# An antibody Fv against octopus profilin

The starting design is an antibody Fv that sits across strands of octopus profilin, reaching the loops and helices beside them. All structures and outcomes here are computed predictions, and none comes from an assay.

Target sequence: MNSLAFAPASHYHQNSSWKKWLEHLLKNFKNLELREAGLVLHSGLTLSRSKGFKITNKELQHIGNCFCDPTIELISLNGITYCIKVFTPTQLVAFNGARYVVISKTQSMFIILLCSSPKKSRALSDWLKIAASKIIDPQP

Starting design: VH: QVQLKESGPGLVAPSQSLSITCTVSGLSSEDDADNWVRQPPGKGLEWLGMIYSNGSALYNSTLKSRLSISKDNSKSQIFLKMNSLQTIDDARYYCVRTNGYDGRIDYWGQGTLVTVSA VL: QAVVTQESALTTSPGETVTLTCRSSTGAVTEDDFANWVQEKPDHLFTGLIGAADDRLPGVPARFSGSLIGDKAALTITGAQTEDEAIYFCALSLDRRFVFGGGTKLTVL

Structure prediction before any mutation:
């Protein structure tokens, strides 16, 4: 699996730094079929997003509720519904046939990755768990 | 090394409530989950429910109305409460720790025997 | 309610290869069911062997391997040993809730 060759998340505090981080992520994880990504504060503010990434406030609040209530089985992103198969207080993985979503929760934000090959979901989720643990959350 | 130790009442009268405590020693991840599992005499294993580090829980759907799982992170303790016990609830009750990502069963407690008798 | 089914008993000899299977009433066992294999020895000593269908836990002898074969999860013991005589349980994560099989009593003669 790709190493943590990216600069530590602490070098990406500013919004422009987050954009570069996402661009490098999408390029470096093309072999994992990463298609879209978003960095969204729990408050609803998008710090950075790839082309095509969309999330409504209702969808985001529901995702936040999922991290507090494991009985919730479904999430939606841009109107597409995914079934949660893996859940922890800091990360979930959800599937819709040929697509899947990995979401990591940090103290202040969600890191949301959309991919098209479910076979690669374990590898991407393992990497993201490590990467998210190294993020220094942005200050206003 | 993680160790899990159950402590329970041994004997319980029919229709009464069961309370069991699991004490966890060793390192924990915020993504670990603690589970309750029981084994009736001469029978297989039945999963009762689980609790995550944040206090949220999932339950066996057929037993949910009688179960409550809670935890005290400051004491590293997990609690099982079960109401309205009958003789069908005779079992050895185990606390079990699973890995948070894929539910791998990493650690088992010794179990505590509970007998429901008149 | 979903039912997970295992062989009730199997007999093997030291040095032989034996395979235990685990099936679900809801359909084929897939990677999303995160099959676990657990060993029970006397007196009620439970030890995890395999998680996520094929992930061997630390300290588990290499003769134990897990796989998905056809519609089932499988535990294979390559070169069985007398100490492998035990009861083996399969567990599947269905709707993120565990369902255990009835257990397979393995006898090594």
């Amino acid at each position: 699996m790709n190493s943590l060759a990216f600069a530590p998340a602490s070098h990406y505090h500013q919004n422009s730094s987050w954009k570069k981080w996402l661009e490098h992520l999408l390029k470096n994880f093309k072999n994992l079929e990463l298609r879209e990504a978003g960095l969204v504060l729990h408050s609803g503010l998008t710090l950075s997003r790839s082309k095509g990434f969309k999330i409504t406030n209702k969808e985001l609040q529901h995702i936040g509720n999922c991290f507090c209530d494991p009985t919730i089985e479904l999430i939606s992103l841009n109107g597409i519904t995914y079934c949660i198969k893996v859940f922890t207080p800091t990360q979930l993985v959800a599937f819709n046939g040929a697509r899947y979503v990995v979401i990591s929760k940090t103290q202040s934000m969600f890191i949301i990755l959309l991919c098209s090959s479910p076979k690669k979901s374990r590898a991407l989720s393992d990497w993201l768990k490590i990467a998210a643990s190294k993020i220094i959350d942005p200050q206003p | 090394q993680v160790q899990l130790k159950e402590s329970g009442p041994g004997l319980v009268a029919p229709s009464q409530s069961l309370s069991i405590t699991c004490t966890v020693s060793g390192l924990s991840s915020e993504d670990d989950a603690d589970n309750w599992v029981r084994q009736p005499p001469g029978k297989g294993l039945e999963w009762l429910g689980m609790i995550y580090s944040n206090g949220s829980a999932l339950y066996n759907s057929t037993l949910k109305s009688r179960l409550s799982i809670s935890k005290d992170n400051s004491k590293s303790q997990i609690f099982l409460k079960m109401n309205s016990l009958q003789t069908i609830d005779d079992a050895r009750y185990y606390c079990v720790r699973t890995n948070g990502y894929d539910g791998r069963i990493d650690y088992w407690g010794q179990g505590t025997l509970v007998t429901v008798s008149a | 309610q979903a039912v997970v089914t295992q062989e009730s008993a199997l007999t093997t000899s030291p040095g032989e290869t034996v395979t235990l299977t685990c099936r679900s009433s809801t359909g084929a066992v897939t990677e999303d069911d995160f099959a676990n294999w657990v060993q029970e020895k006397p007196d009620h000593l439970f030890t995890g062997l395999i998680g996520a269908a094929d992930d061997r836990l630390p300290g588990v002898p290499a003769r134990f391997s897990g796989s998905l074969i056809g519609d089932k999860a499988a535990l294979t013991i390559t070169g069985a040993q007398t100490e492998d005589e035990a009861i083996y349980f399969c567990a599947l994560s269905l709707d993120r809730r565990f369902v255990f099989g009835g257990g397979t009593k393995l006898t090594v003669l």

Residues are numbered sequentially along each chain, without an antibody numbering scheme. Binder residues are marked heavy-chain or light-chain, and all others belong to profilin.

Heavy-chain Y52, S56 and L58 gather around the loop residue P70, while light-chain R96 reaches the neighboring backbone. Light-chain F34 rests on V86 in a strand. Heavy-chain D31 and D102 form salt bridges with the helical residues K129 and R122. Each design is compared with the baseline, the best design up to that point.

## The rim and the P70 loop

The first design is light-chain D32N/A52S, where the original residues only graze K85 and R122, respectively. The pair is predicted to be neutral and is not kept. Light-chain N32 now lies against F95, but light-chain S52 remains at the fringe, and the added contact brings no evident advantage.

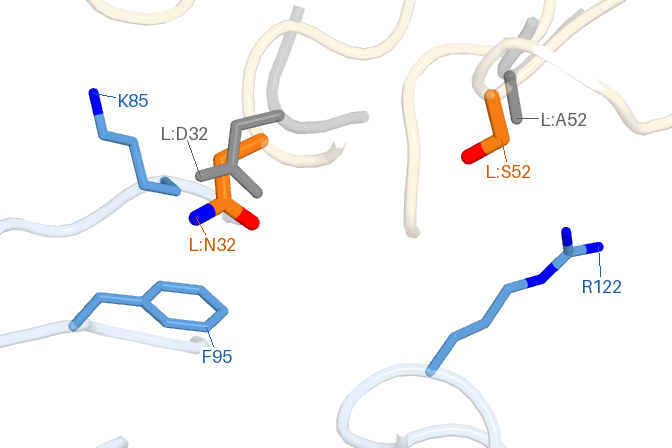
Light-chain D32N/A52S near K85, F95 and R122, with old side chains in gray, new ones in orange and target residues in blue. Only one of the repeated predictions is pictured each time, with dashes for its possible hydrogen bonds; the description keeps to bonds found in a majority of the models.

Next comes heavy-chain A57V with light-chain R96D. The alanine skims P70 and T71, whereas the arginine hydrogen-bonds to the backbone of P70 and I72 and lies along K85 and F87. The predicted effect is strongly deleterious, and no reliable pose emerges. Losing the arginine's hydrogen bonds is a plausible cause, though this design cannot separate the replacements.

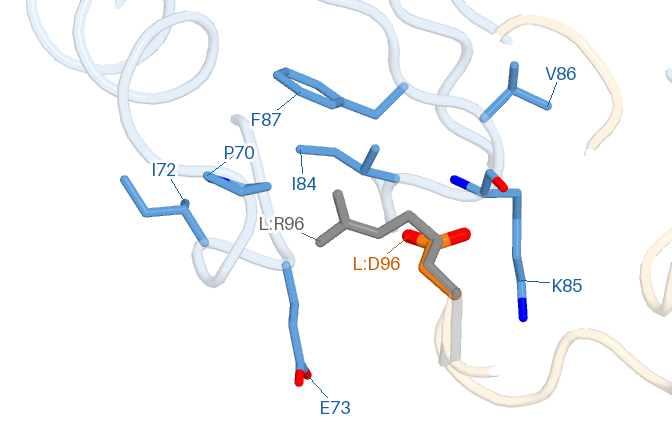
Light-chain R96D, overlaid on the baseline pose, with P70, I72, K85 and F87.

Heavy-chain A57T changes that same peripheral alanine alone. It is predicted to be neutral, so the starting design remains the baseline. Threonine just brushes P70, suggesting room for a small branched side chain but little for it to do.

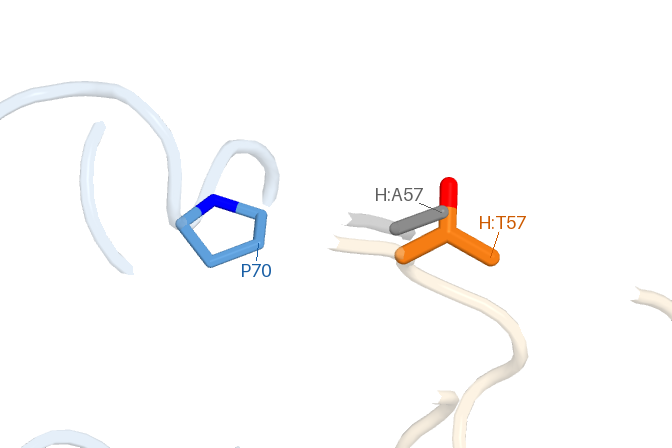
Heavy-chain A57T beside P70.

## The helix from R122 to K129

Heavy-chain Y101R/D102E alters CDR-H3. The tyrosine contacts V86, R122 and S125, hydrogen-bonding to the last, and the aspartate pairs with R122. This design is predicted to be beneficial and becomes the baseline.

Heavy-chain R101 now lies against T88 and K129, hydrogen-bonds to Q91 and forms a salt bridge with D126. Heavy-chain E102 preserves the pairing with R122. Nearby, heavy-chain E30 gains a hydrogen bond to T90 and a salt bridge with K129, while heavy-chain D31 loses its hydrogen bonds to T88 and T90. The pair probably matches the helix's mixed charges better, although neither replacement can take the credit alone.

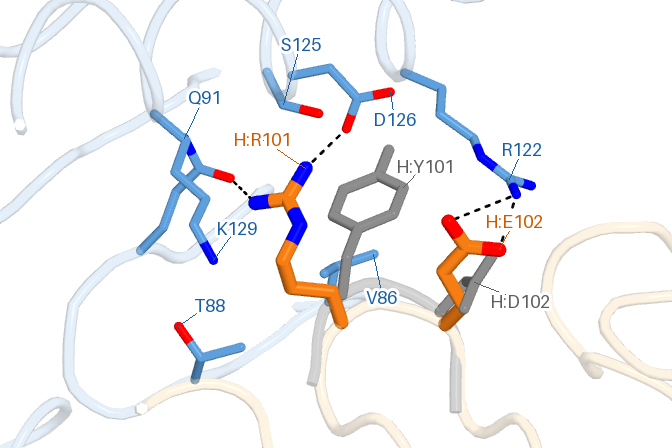
Heavy-chain Y101R/D102E among T88, Q91, R122, D126 and K129.

## The patch around P70, F87 and P89

In heavy-chain Y52S/S56A, the tyrosine being replaced covers P70, F87 and P89, and the serine touches P70. The combination is predicted to be strongly deleterious and yields no dependable placement. Proline and phenylalanine offer good surfaces for an aromatic ring, and a serine at heavy-chain 52 is probably too small to cover them. The second replacement may also contribute.

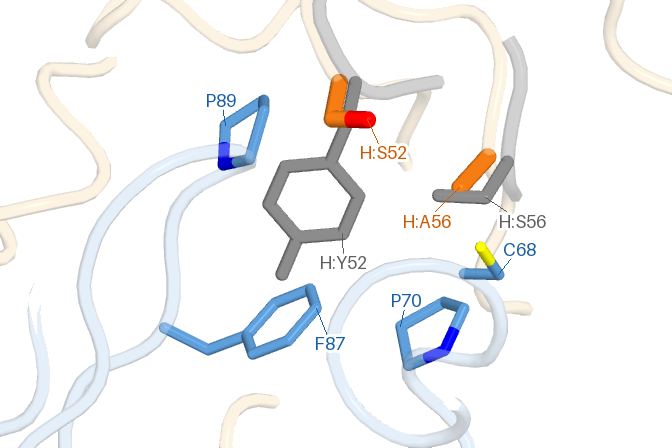
Heavy-chain Y52S/S56A with C68, P70, F87 and P89.

Heavy-chain D31N/Y52M replaces the same ring and removes the charge that pairs with K129. Here too the prediction is strongly deleterious, with the pose unresolved. Methionine is hydrophobic but lacks a flat face, and asparagine cannot form a salt bridge. Either loss could matter.

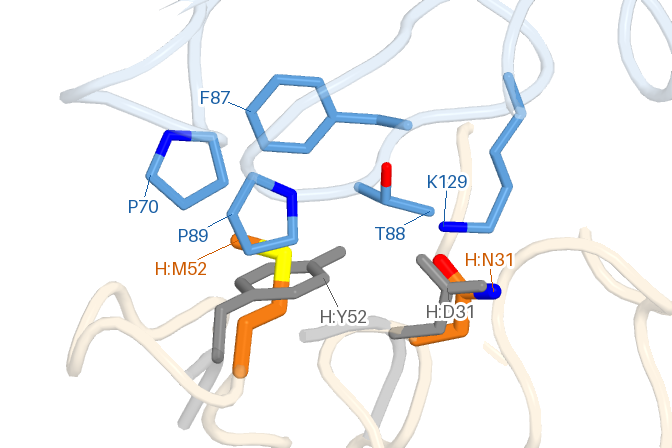
Heavy-chain D31N/Y52M near P70, F87, P89 and K129.

## The backbone of P70 and I72

Heavy-chain N54T and light-chain R96Y are introduced together. The asparagine hydrogen-bonds to the F67 backbone and touches P89, while the arginine holds the P70 and I72 backbone and rests on F87. A strongly deleterious effect is predicted, and the Fv cannot be placed with confidence. Both replacements disturb backbone recognition, and a rigid tyrosine may be unable to reproduce the arginine's geometry.

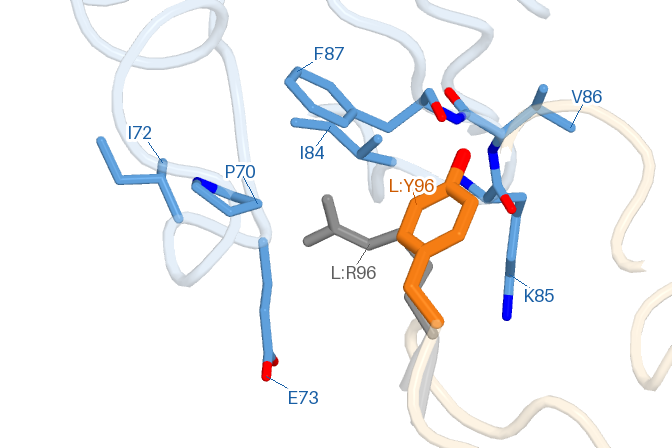
Light-chain R96Y, overlaid on the baseline pose, with P70, I72 and F87.

Light-chain R96I changes that arginine alone, putting a branched hydrocarbon in place of its hydrogen-bond donors. The replacement is predicted to be deleterious. Isoleucine makes only glancing contact with I84, K85 and F87, and both backbone bonds disappear. Heavy-chain R101 also loses its bond to Q91, and a new salt bridge between light-chain D95 and K85 does not compensate. Hydrophobicity alone seems insufficient here.

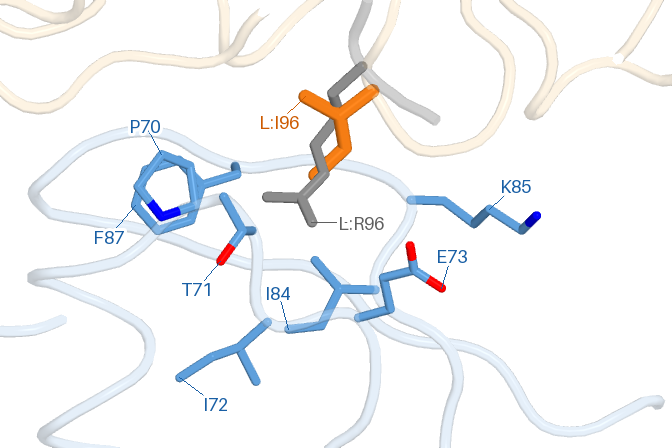
Light-chain R96I with P70, I72, I84, K85 and F87.

Light-chain R96D, now on its own, puts an acid at the same backbone site. It is predicted to be strongly deleterious, leaving no credible pose. Aspartate is short, cannot donate the hydrogen bonds and would probably repel backbone carbonyl oxygens. This replacement could therefore account for the earlier result with heavy-chain A57V.

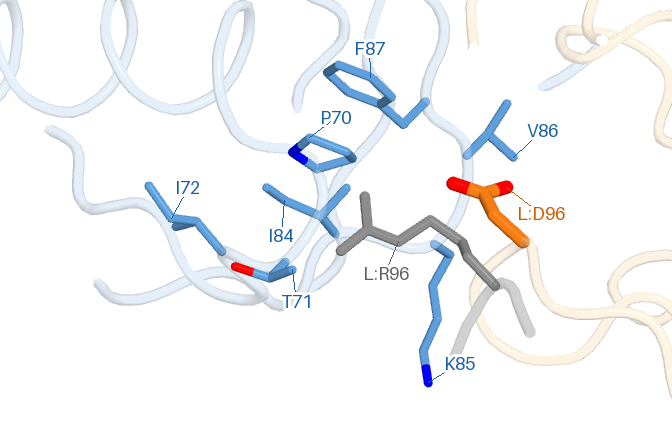
Light-chain R96D near P70, I72, K85 and F87.

Another design combines light-chain R96K at this site with heavy-chain S53T, whose serine lies at the edge of P89. The predicted outcome is neutral, and the baseline stands. Lysine hydrogen-bonds to the backbone of both P70 and I72 and rests against P70 and F87, while threonine stays peripheral. The series suggests that light-chain 96 needs a long, positively charged donor, a role either arginine or lysine can fill.

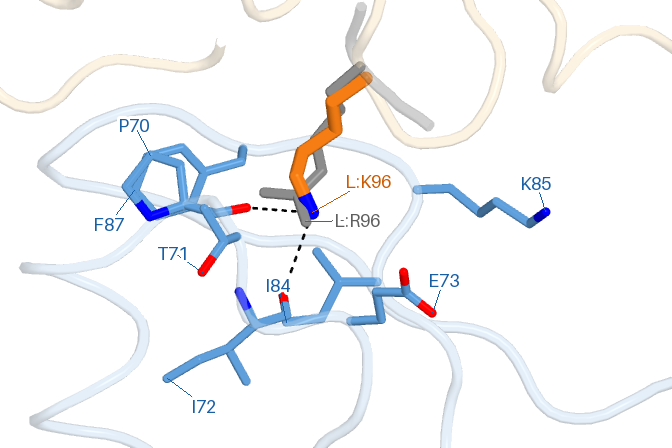
Light-chain R96K with P70, I72 and F87.

## CDR-H2, CDR-H3 and CDR-L1 across the strands

Heavy-chain Y52H/E102S replaces the ring over P70, F87 and P89 along with the acid paired to R122. Together they are predicted to be neutral and are not carried forward. Histidine covers the same patch, consistent with a preference for a flat ring. Serine gives up the salt bridge, and heavy-chain N54 loses its bond to F67. Those interactions may be dispensable, or offset by new packing of light-chain D32 on F95 and light-chain R96 on I84 and K85.

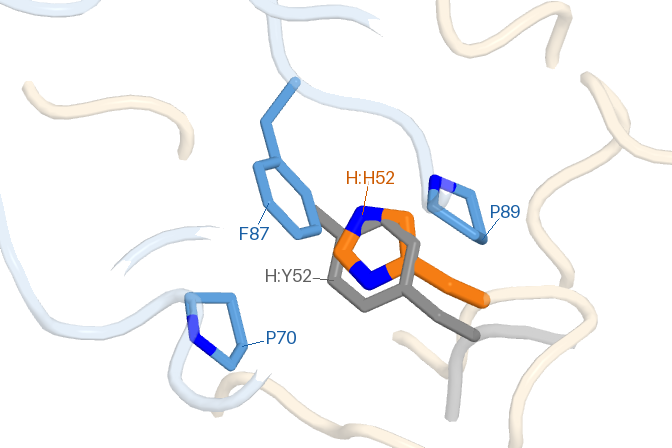
Heavy-chain Y52H against P70, F87 and P89.

Heavy-chain R101D reverses the charge of the residue that contacts T88, Q91, D126 and K129. The reversal is predicted to be deleterious. Aspartate forms a salt bridge with K129, but the arginine's other contacts vanish, as do the hydrogen bond and salt bridge of heavy-chain E30. The short acid seems to take over a partner already served while abandoning D126.

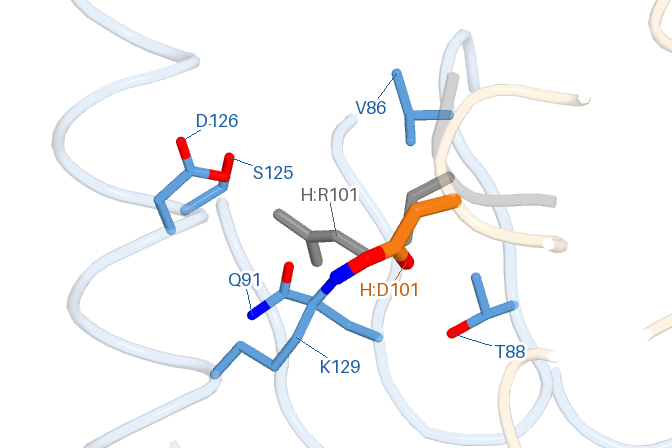
Heavy-chain R101D with T88, Q91, D126 and K129.

Light-chain D32L replaces the aspartate that only grazes K85. It is predicted to be beneficial, and leucine joins the baseline. The new side chain packs against K85 and F95. In addition, light-chain R96 contacts I84 and light-chain R97 forms a salt bridge with E73. Asparagine also reached F95 in an earlier, neutral design, so the likely advantage is a nonpolar surface suited to the phenyl ring and the lysine's hydrocarbon stem.

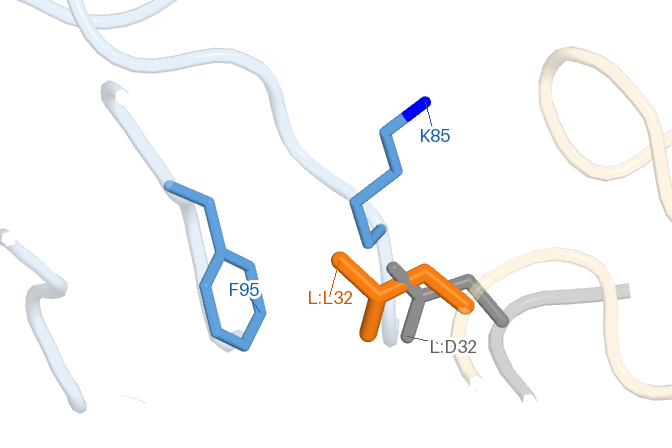
Light-chain D32L beside K85 and F95.

Heavy-chain L58T/R101S shortens the leucine on P70 and T71 and the arginine that spans T88, Q91, D126 and K129. The prediction for this pair is strongly deleterious. Threonine retains only P70, and serine makes only a hydrogen bond to K129. Salt bridges to both D126 and R122 are lost, and heavy-chain E102 sits near the like charge of D126. Weakening separate parts of the interface probably compounds the cost.

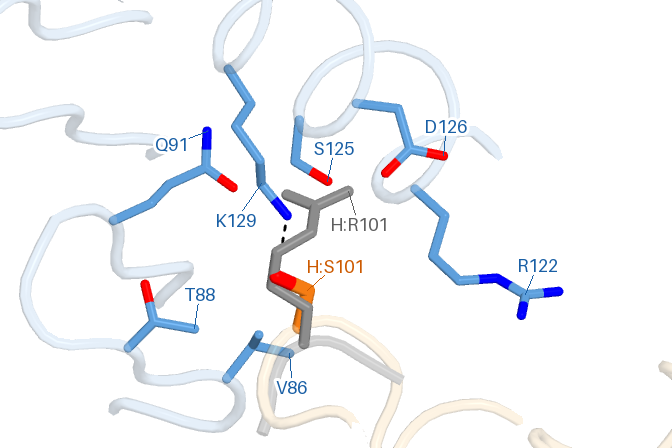
Heavy-chain R101S with T88, Q91, R122, D126 and K129.

Heavy-chain Y52H/R101Q revisits the ring on the proline patch and the arginine paired with D126. This design is also predicted to be strongly deleterious. Histidine keeps the ring's contacts, while glutamine touches V86 and T88 and hydrogen-bonds to Q91, but offers D126 no salt bridge. Heavy-chain E30 loses its bond to T90, and light-chain L32 leaves K85. Since histidine was tolerated earlier, the missing positive charge is the likelier cause, though the backgrounds differ.

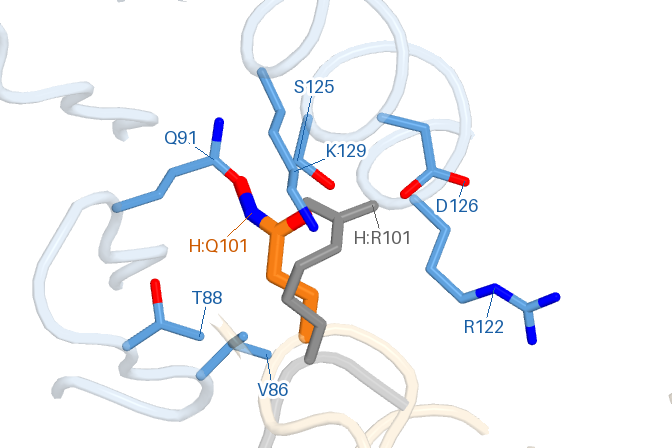
Heavy-chain R101Q with V86, T88, Q91 and D126.

Heavy-chain G100A is paired with light-chain F34Y. The glycine skims V86, F87 and T88, and the phenylalanine rests on V86. The pair is predicted to be beneficial and is kept.

Both new residues make much the same contacts as before, so these do not explain the gain. Elsewhere, heavy-chain R101 gains a hydrogen bond to S125 and eases away from R122, which now pairs with light-chain D55. The contacts of light-chain L32 with K85 and light-chain R97 with E73 lapse, and heavy-chain E102 approaches D126. Alanine may restrict CDR-H3 to a useful shape, but neither replacement is tested alone.

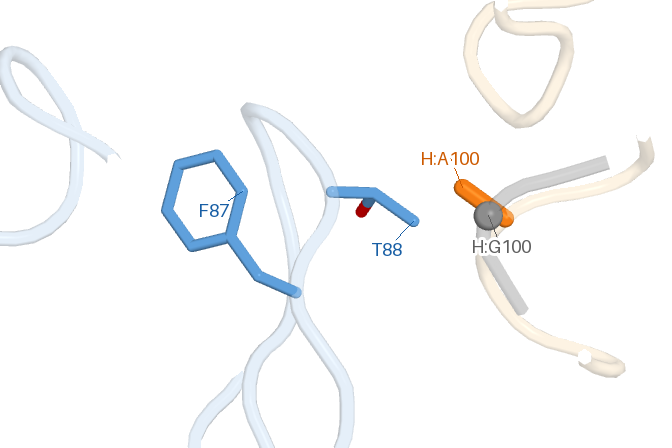
Heavy-chain G100A beside F87 and T88.

## What the target asks of a binder

The best design carries heavy-chain G100A/Y101R/D102E and light-chain D32L/F34Y. It is predicted to be strongly beneficial relative to the start, and its interface is modelled with confidence.

Final design: VH: QVQLKESGPGLVAPSQSLSITCTVSGLSSEDDADNWVRQPPGKGLEWLGMIYSNGSALYNSTLKSRLSISKDNSKSQIFLKMNSLQTIDDARYYCVRTNAREGRIDYWGQGTLVTVSA VL: QAVVTQESALTTSPGETVTLTCRSSTGAVTELDYANWVQEKPDHLFTGLIGAADDRLPGVPARFSGSLIGDKAALTITGAQTEDEAIYFCALSLDRRFVFGGGTKLTVL

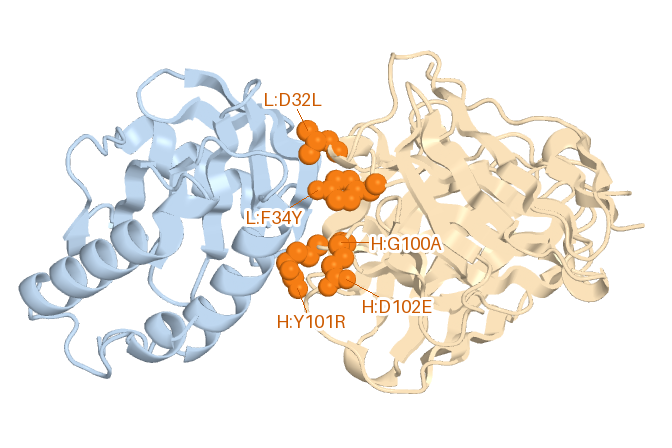
The whole final complex, with profilin in pale blue, the binder in pale orange and side chains that differ from the start as orange spheres.

The predictions favor arginine or lysine at light-chain 96 to reach the P70 and I72 backbone, and arginine at heavy-chain 101 to pair with D126. They favor leucine at light-chain 32 against F95 and, on evidence from paired replacements, a flat ring at heavy-chain 52 over P70, F87 and P89.

Around these positions, the best model keeps heavy-chain E30 and D31 at K129, heavy-chain L58 on P70 and T71, and light-chain D55 at R122. Heavy-chain A100 and light-chain Y34 are supported only as a pair. Heavy-chain 53, 57 and 102 and light-chain 52 appear more tolerant.

The predictions argue against acids at light-chain 96 or heavy-chain 101, and against exchanging either long cation for an uncharged side chain. They also disfavor the designs that remove the ring at heavy-chain 52.